# Reading the interface of a minibinder against the InsD transposase

The target was the integrase catalytic domain of InsD, the transposase of *Escherichia coli* insertion element IS2-9: KPAVPPSKRAHTGRVAVKESNQRWCSDGFEFCCDNGERLRVTFALDCCDREALHWAVTTGGFNSETVQDVMLGAVERRFGNDLPSSPVEWLTDNGSCYRANETRQFARMLGLEPKNTAVRSPESNGIAESFVKTIKRDYISIMPKPDGLTAAKNLAEAFEHYNEWHPHSALGYRSPREYLRQRA

The starting binder was a 90-residue helical minibinder: DIDAEMAGLDAEEYRRFLEIAGERYRQLARLARRNLPLQREVVETGIASVEAMGPFVERLGDPELRAAHREVLGELRADRREVERALRAQ

Modelled complex:
Amino acid sequence: KPAVPPSKRAHTGRVAVKESNQRWCSDGFEFCCDNGERLRVTFALDCCDREALHWAVTTGGFNSETVQDVMLGAVERRFGNDLPSSPVEWLTDNGSCYRANETRQFARMLGLEPKNTAVRSPESNGIAESFVKTIKRDYISIMPKPDGLTAAKNLAEAFEHYNEWHPHSALGYRSPREYLRQRA
Amino acid sequence: DIDAEMAGLDAEEYRRFLEIAGERYRQLARLARRNLPLQREVVETGIASVEAMGPFVERLGDPELRAAHREVLGELRADRREVERALRAQ
């Protein structure tokens, strides 16, 4: 008989993250500017409150250094000048990027616990996927993006608008920042 | 493959990469300030990481890149001395 699968009982249905700062998910996407420049964006979200914690934009190169920058920015966003007091899970799509071991070590020193995702929670996969669809459809598609510098500036404004105003059914049709203010 | 992926950088690009890497570890060390053993580990890891870039710095042979490499290492080593002093004072 195969190994017992994880619990599928109704005690939460799916493994829903109940509180902020328990699990952050990170992923990336790319888009093209009018002048042909391709931008790669790496981001992190909180799986509970859906806030985009930090992001980084590159025109090329490798994502491992970019991921470390996003990790730092996310920790500073939520904990200021301190490290988290208990580990925060860091969930990312599996990538064989160079220095993957170094990035995991960096994460652990920062108070994050990396989770490799050969098999991911379907709920966590959906959160990052939904974010990318929202950012591309509702922001990138309609913003000016003549070149990479302009597009990166406008993308920063888009991320801030998303955090402040974009409603989520999972949050009772509140934006991430509305949800956080009301839970405070 | 690290060497293949780094092969396309010129000296200025590599200098910027190196300076950012050094600052990343210094920033993490500042975050770890309330845990001196961890802070030491962070600084030592940063030193090792920047030292590992030495062969690429020498291959490129650019004097400003070499100077940046020494400067970044010097900053991390000074941080290590401060952390070690603080640990002895506990």
């Amino acid at each position: 008989k195969p190994a017992v699968p994880p619990s599928k009982r109704a005690h939460t249905g799916r493994v829903a993250v109940k509180e902020s700062n328990q699990r952050w998910c990170s992923d990336g996407f790319e888009f093209c500017c009018d002048n042909g420049e391709r931008l790669r964006v790496t981001f992190a979200l909180d799986c509970c409150d859906r806030e985009a914690l930090h992001w980084a934009v590159t025109t090329g190169g490798f994502n491992s250094e970019t991921v470390q920058d996003v990790m730092l920015g996310a920790v500073e966003r939520r904990f200021g000048n301190d490290l988290p007091s208990s580990p925060v899970e860091w969930l990312t799509d599996n990538g064989s990027c160079y220095r993957a071991n170094e990035t995991r070590q960096f994460a652990r020193m920062l108070g994050l616990e990396p989770k490799n995702t050969a098999v991911r929670s379907p709920e966590s996969n959906g959160i990052a996927e939904s974010f990318v669809k929202t950012i591309k459809r509702d922001y990138i598609s309609i913003m000016p993006k003549p070149d990479g510098l302009t597009a990166a500036k406008n993308l920063a404004e888009a991320f801030e608008h998303y955090n402040e105003w974009h409603p989520h059914s999972a949050l009772g049709y509140r934006s991430p920042r509305e949800y956080l203010r009301q839970r405070a | 493959d690290i060497d293949a992926e780094m092969a396309g950088l010129d000296a200025e690009e590599y200098r910027r990469f190196l300076e950012i890497a050094g600052e990343r570890y210094r920033q993490l060390a500042r975050l770890a300030r309330r845990n001196l053993p961890l802070q030491r580990e962070v600084v030592e890891t940063g030193i090792a990481s920047v030292e590992a870039m030495g062969p690429f710095v020498e291959r490129l042979g650019d004097p400003e890149l070499r100077a940046a490499h020494r400067e970044v290492l010097g900053e991390l080593r000074a941080d290590r001395r401060e952390v070690e002093r603080a640990l002895r004072a506990q």

The target site combined a hydrophobic patch (Leu72, Leu83, Phe106, Met109, Leu110) with acidic residues (Glu65, Asp69, Glu76, Asp82, Glu102). Binder helix 2 lay across both, the following loop reached target Asn81 and Asp82, helix 3 ran past target Met109, and helix 1 touched target Tyr98.

All structures and effects described here came from modelling, and none was checked by experiment. Mutations were always in the binder, and each mutant was compared with the parent sequence, meaning the best design up to that point.

## Around target Met109 and Leu110

Val42Met, in helix 3, was predicted to be strongly deleterious. Val42 had rested against target Met109, and the mutant could not be placed reliably on the target. The longer methionine may not have fitted the space, though there were no trustworthy new contacts to confirm this.

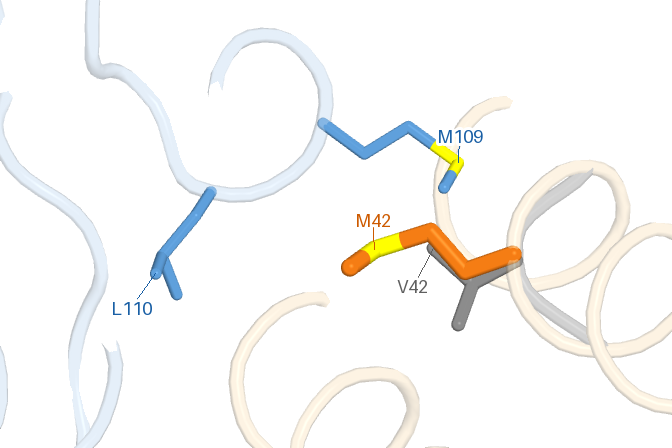
Val42Met overlaid on the parent pose near target Met109 and Leu110, with the old side chain gray, the new one orange and target residues blue. Throughout, dashed lines are the polar contacts of just the one model drawn; some don't hold up in repeat predictions, and the text doesn't count them.

The helix 2 mutant Leu28Lys was expected to be a much weaker binder. Leu28 had nestled among target Phe106, Met109 and Leu110, and with lysine no convincing binding mode emerged. The likely cause was the cost of burying a charge among nonpolar side chains.

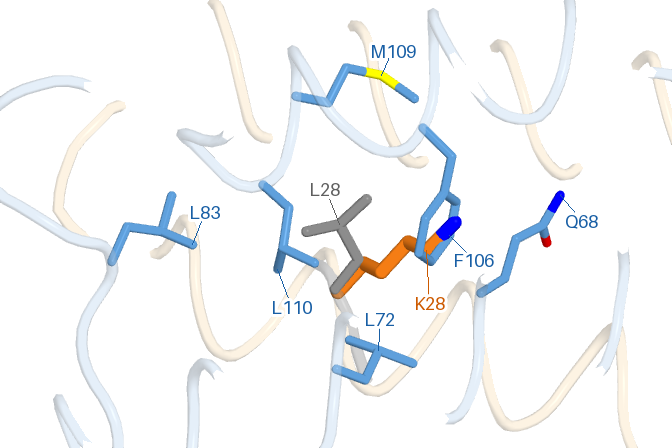
Leu28Lys overlaid on the parent pose near target Phe106, Met109 and Leu110.

## Polar contacts of helices 1 and 2

Phe17Arg was predicted to be neutral. At this helix 2 position, packing against target Glu65 gave way to a salt bridge with the same residue. The ion pair may only have compensated for the lost ring contact, and Phe17 stayed.

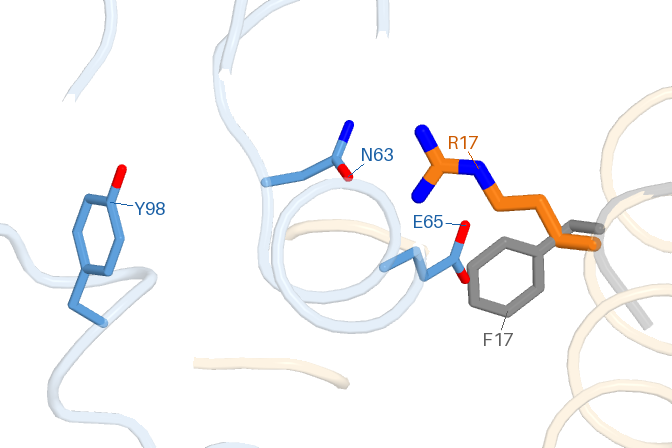
Phe17Arg with target Asn63, Glu65 and Tyr98.

Glu5Asp, in helix 1, was also computed to make little difference. Glu5 had touched target Tyr98, whereas the shorter aspartate held no lasting contact, suggesting that this interaction was worth little. Glu5 was retained.

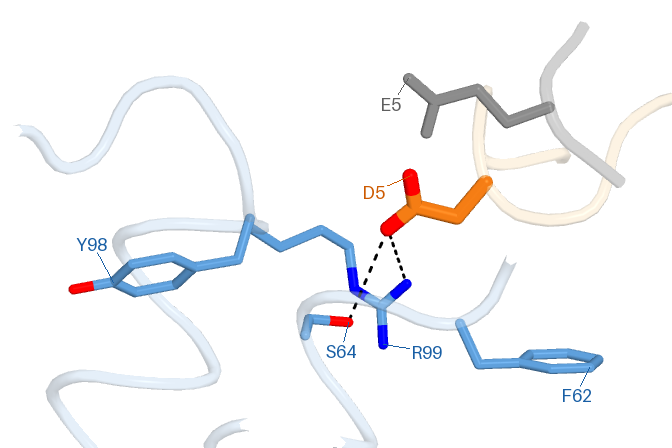
Glu5Asp with target Ser64, Tyr98 and Arg99.

Gln27Arg, in helix 2, was computed to be favorable. Arginine kept the packing against target Leu72 and replaced a hydrogen bond to target Glu76 with a salt bridge. Its aliphatic stem and charged tip probably suited this boundary between nonpolar and acidic surface. Arg27 became part of the parent sequence.

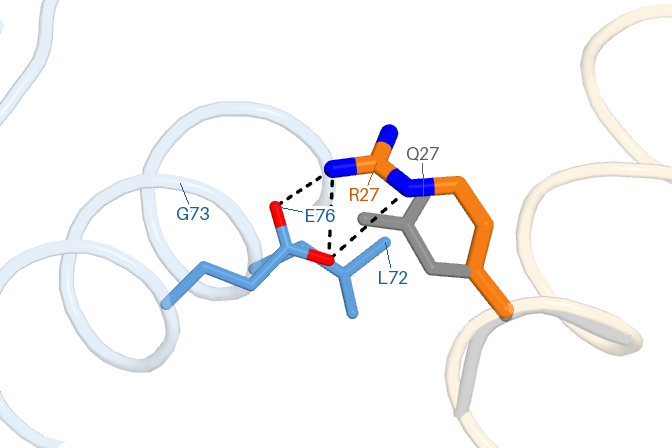
Gln27Arg with target Leu72, Gly73 and Glu76.

## Along helices 2 and 3

Ala21Leu+Leu31Pro was predicted to be highly deleterious. Ala21 had only grazed target Glu65, while Leu31 had packed against target Glu76, Asn81 and Leu83. The mutant gave no dependable complex. Proline lacks a backbone amide hydrogen and could have distorted the end of helix 2, but neither mutation was tried alone.

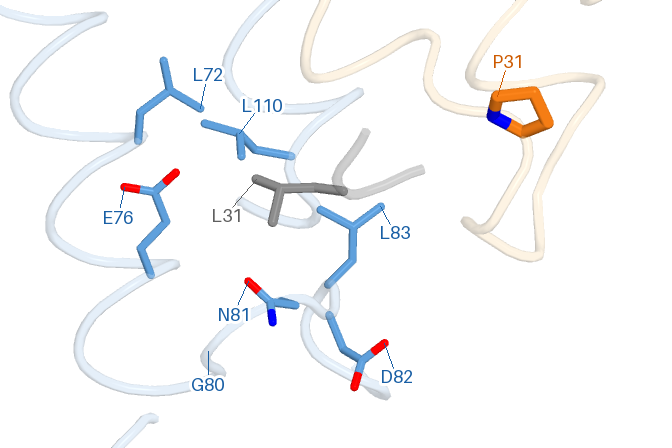
Leu31Pro overlaid on the parent pose near target Glu76, Asn81 and Leu83.

With Glu41Tyr, in helix 3, the design was expected to be a far weaker binder. Tyrosine touched target Met109 as glutamate had, but the binder shifted. Binder Arg24 gained a hydrogen bond to target Gln68 while losing its packing against Glu65 and Leu72. Binder Leu31 picked up target Val75, and binder Tyr25 came off target Phe106. Accommodating the ring seemed to disturb the neighboring helix.

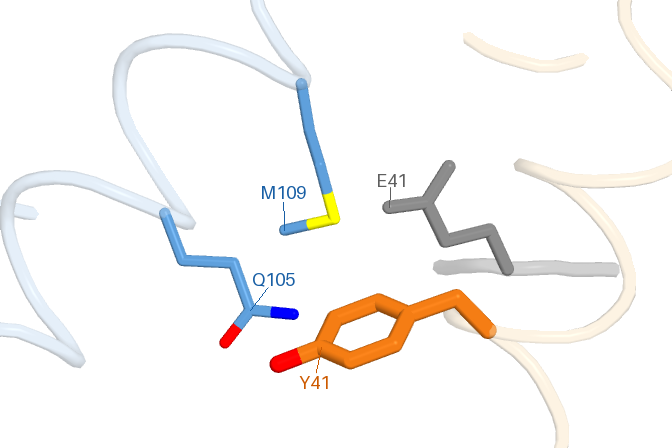
Glu41Tyr with target Gln105 and Met109.

Ala32Val, at the end of helix 2, was computed to be unfavorable. Alanine had brushed target Leu83, and valine added only a glancing contact with target Met109. Meanwhile, binder Tyr25, Leu31 and Val42 lost their packing against target Phe106, Leu83 and Met109, respectively. The branched side chain may have kept the helices from seating closely.

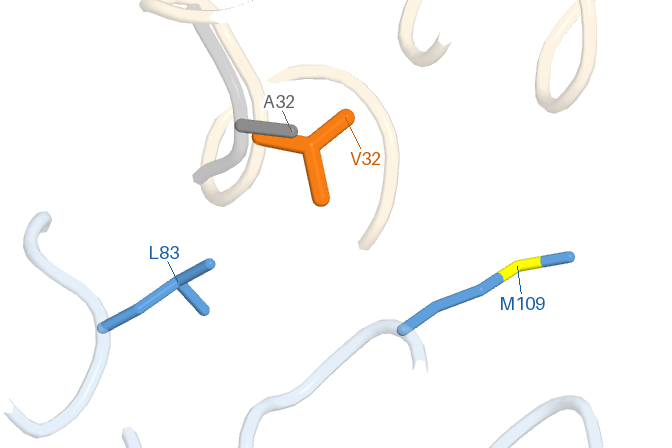
Ala32Val with target Leu83 and Met109.

## The N terminus and the sides of the hydrophobic patch

For Ile2Asp, the predicted effect was neutral. Packing against target Tyr98 was exchanged for a hydrogen bond to target Ser64, apparently an even trade at the start of helix 1. The parent sequence kept Ile2.

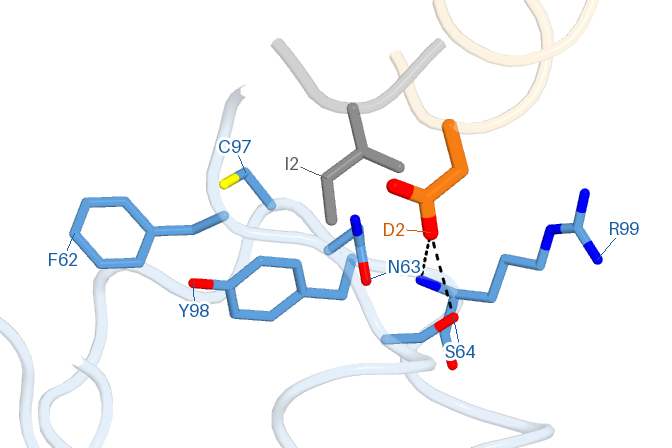
Ile2Asp with target Asn63, Ser64 and Tyr98.

Leu31Asp was computed to be very unfavorable. Leucine's contacts with target Glu76, Asn81 and Leu83 gave way to a complex too uncertain to interpret. Aspartate removed nonpolar surface and would have brought a negative charge close to target Glu76 and Asp82, both plausible penalties.

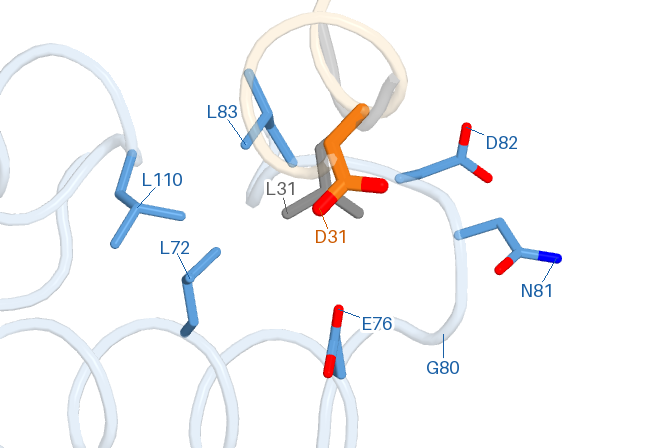
Leu31Asp overlaid on the parent pose near target Glu76, Asp82 and Leu83.

The Thr45Lys mutant was expected to bind about as well as the parent sequence and was not carried forward. Lysine preserved this helix 3 contact with target Met109 and added a hydrogen bond to target Gln105. Competition from water may have left that bond with little net value.

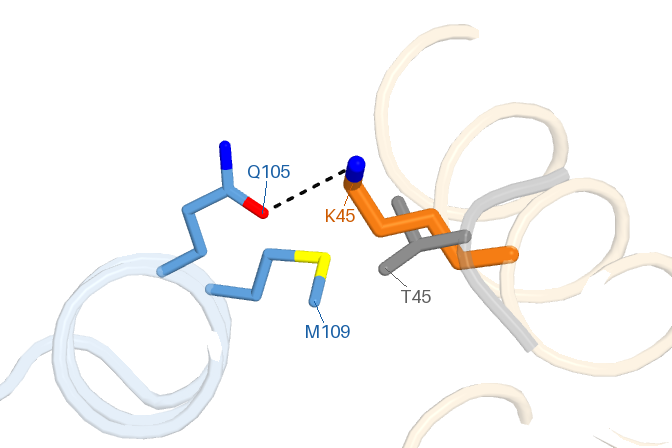
Thr45Lys with target Gln105 and Met109.

Leu31Asn was predicted to be severely deleterious. Asparagine still touched target Asn81 and Leu83 and hydrogen-bonded to Glu76, but binder Arg24 lost its packing against target Leu72. Since an uncharged replacement also fared badly, repulsion alone could not explain the sensitivity of position 31. Leucine's hydrophobic bulk and preference for helices were more likely the common thread.

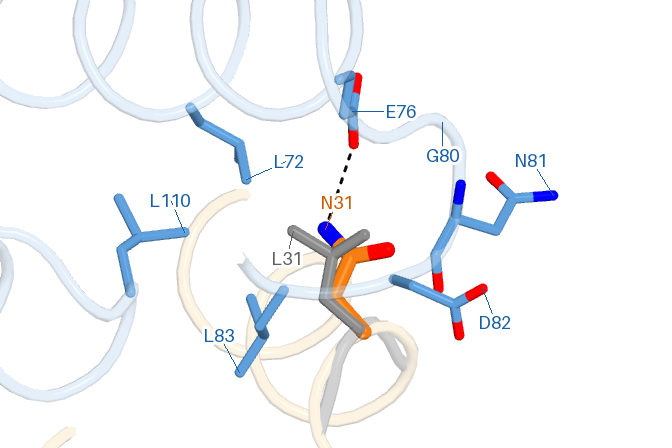
Leu31Asn with target Leu72, Glu76, Asn81 and Leu83.

## The middle of helix 2 and its helix 3 neighbor

Ala21Arg was expected to give a stronger binder. Where alanine had scarcely reached target Glu65, arginine formed a salt bridge with it. Unlike Phe17Arg, this mutation gave up almost no packing, which may explain why pairing with the same glutamate helped here. Arg21 joined Arg27 in the parent sequence.

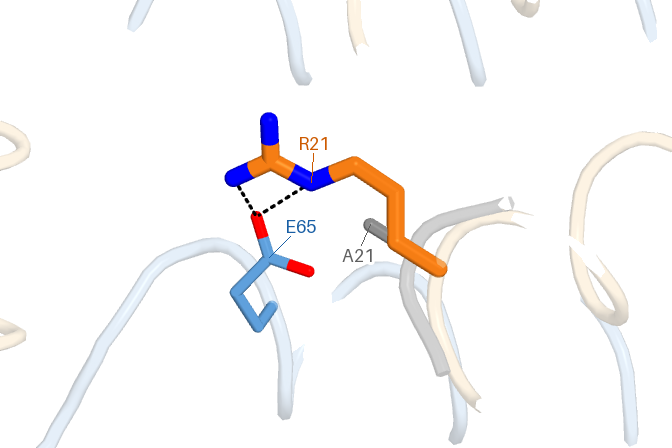
Ala21Arg with target Glu65.

Leu28Ile was computed to be unfavorable. Isoleucine stayed against target Phe106 and Leu110 but missed Met109. Binder Glu41 also lost target Met109, and binder Arg24 no longer packed against target Glu65. As the two isomers are similarly hydrophobic, the position appeared to depend on leucine's shape as well.

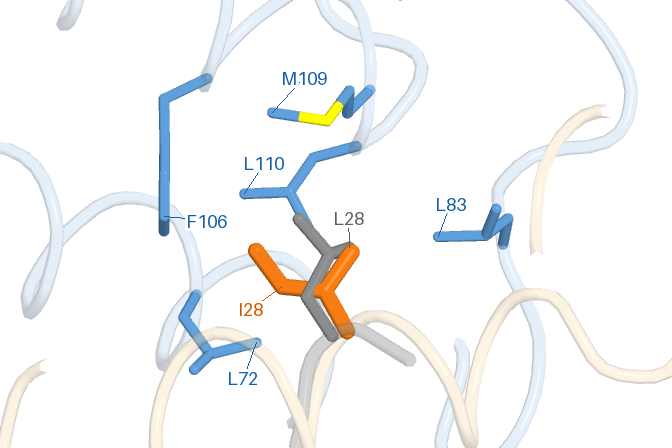
Leu28Ile with target Phe106, Met109 and Leu110.

The double mutant Arg21Glu+Arg27Gln was expected to be a much weaker binder. Position 21 traded its salt bridge with target Glu65 for one with target Arg99. Position 27 stayed against target Leu72 but fell back to a hydrogen bond with Glu76, and binder Arg24 lost a salt bridge to target Glu65. The earlier single mutants suggested that removing either arginine carried a cost, although their shares here could not be separated.

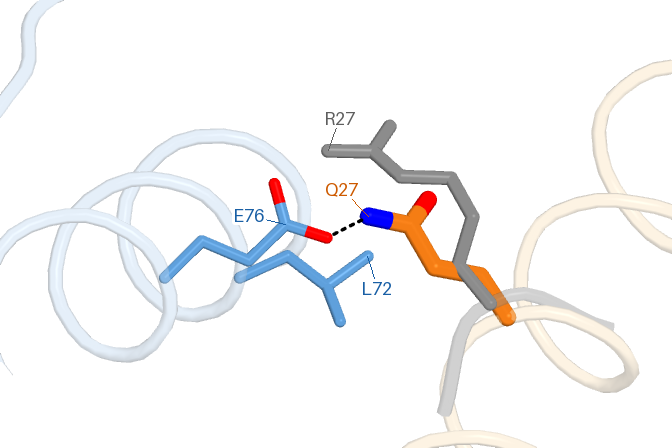
Arg27Gln with target Leu72 and Glu76.

Ile20Arg+Ala52Arg was predicted to be beneficial, and both mutations were kept. In helix 2, Ile20 had made only faint contact with target Asp69, and Arg20 formed a salt bridge with it. In helix 3, Ala52 had lacked a consistent partner, and Arg52 paired with target Glu102. Helix 1 also gained contacts, with Ile2 packing against target Ser64 and Glu102, and Glu5 hydrogen-bonding to the backbone of target Ser64. Better charge complementarity was a reasonable explanation, but neither arginine could be credited individually.

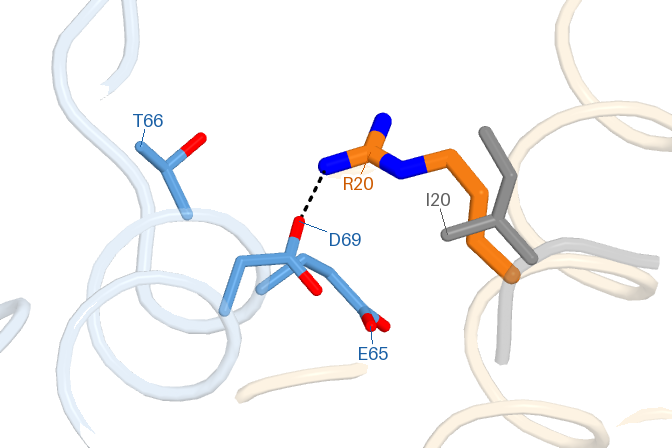
Ile20Arg with target Glu65, Thr66 and Asp69.

## The whole interface

The best design overall carried Ile20Arg+Ala21Arg+Gln27Arg+Ala52Arg. Its interface was modelled with confidence, and it was expected to be a far stronger binder than the starting design.

Its sequence was: DIDAEMAGLDAEEYRRFLERRGERYRRLARLARRNLPLQREVVETGIASVERMGPFVERLGDPELRAAHREVLGELRADRREVERALRAQ

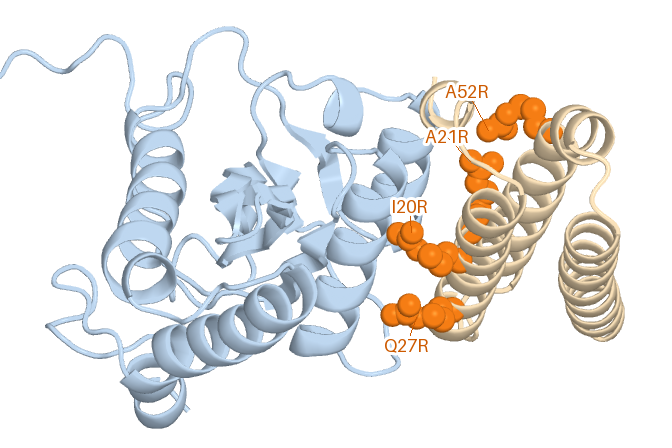
The final complex, with the target pale blue, the binder pale orange and the side chains that differ from the start as orange spheres.

The predictions favored a closely fitted hydrophobic center. Binder Leu28 sat against target Phe106, Met109 and Leu110, binder Leu31 against the target loop around Leu83, and the compact Val42 against target Met109. Binder Arg24, Tyr25, Arg33, Arg34, Leu38 and Ser49 supplied further contacts, but their importance was never probed by mutation.

Around that center, the predictions favored arginines that reached the target's acids without sacrificing packing: position 21 to Glu65, position 27 to Glu76 and, as a pair, positions 20 and 52 to Asp69 and Glu102. Binder positions 2, 5, 17 and 45 tolerated the replacements tried, with no clear gain.

The changes to avoid in the binder, according to the models, were polar or charged replacements for Leu28 and Leu31, beta-branching at 28 or 32, bulkier side chains at 41 and 42, removal of the arginines at 21 and 27, and probably proline in helix 2.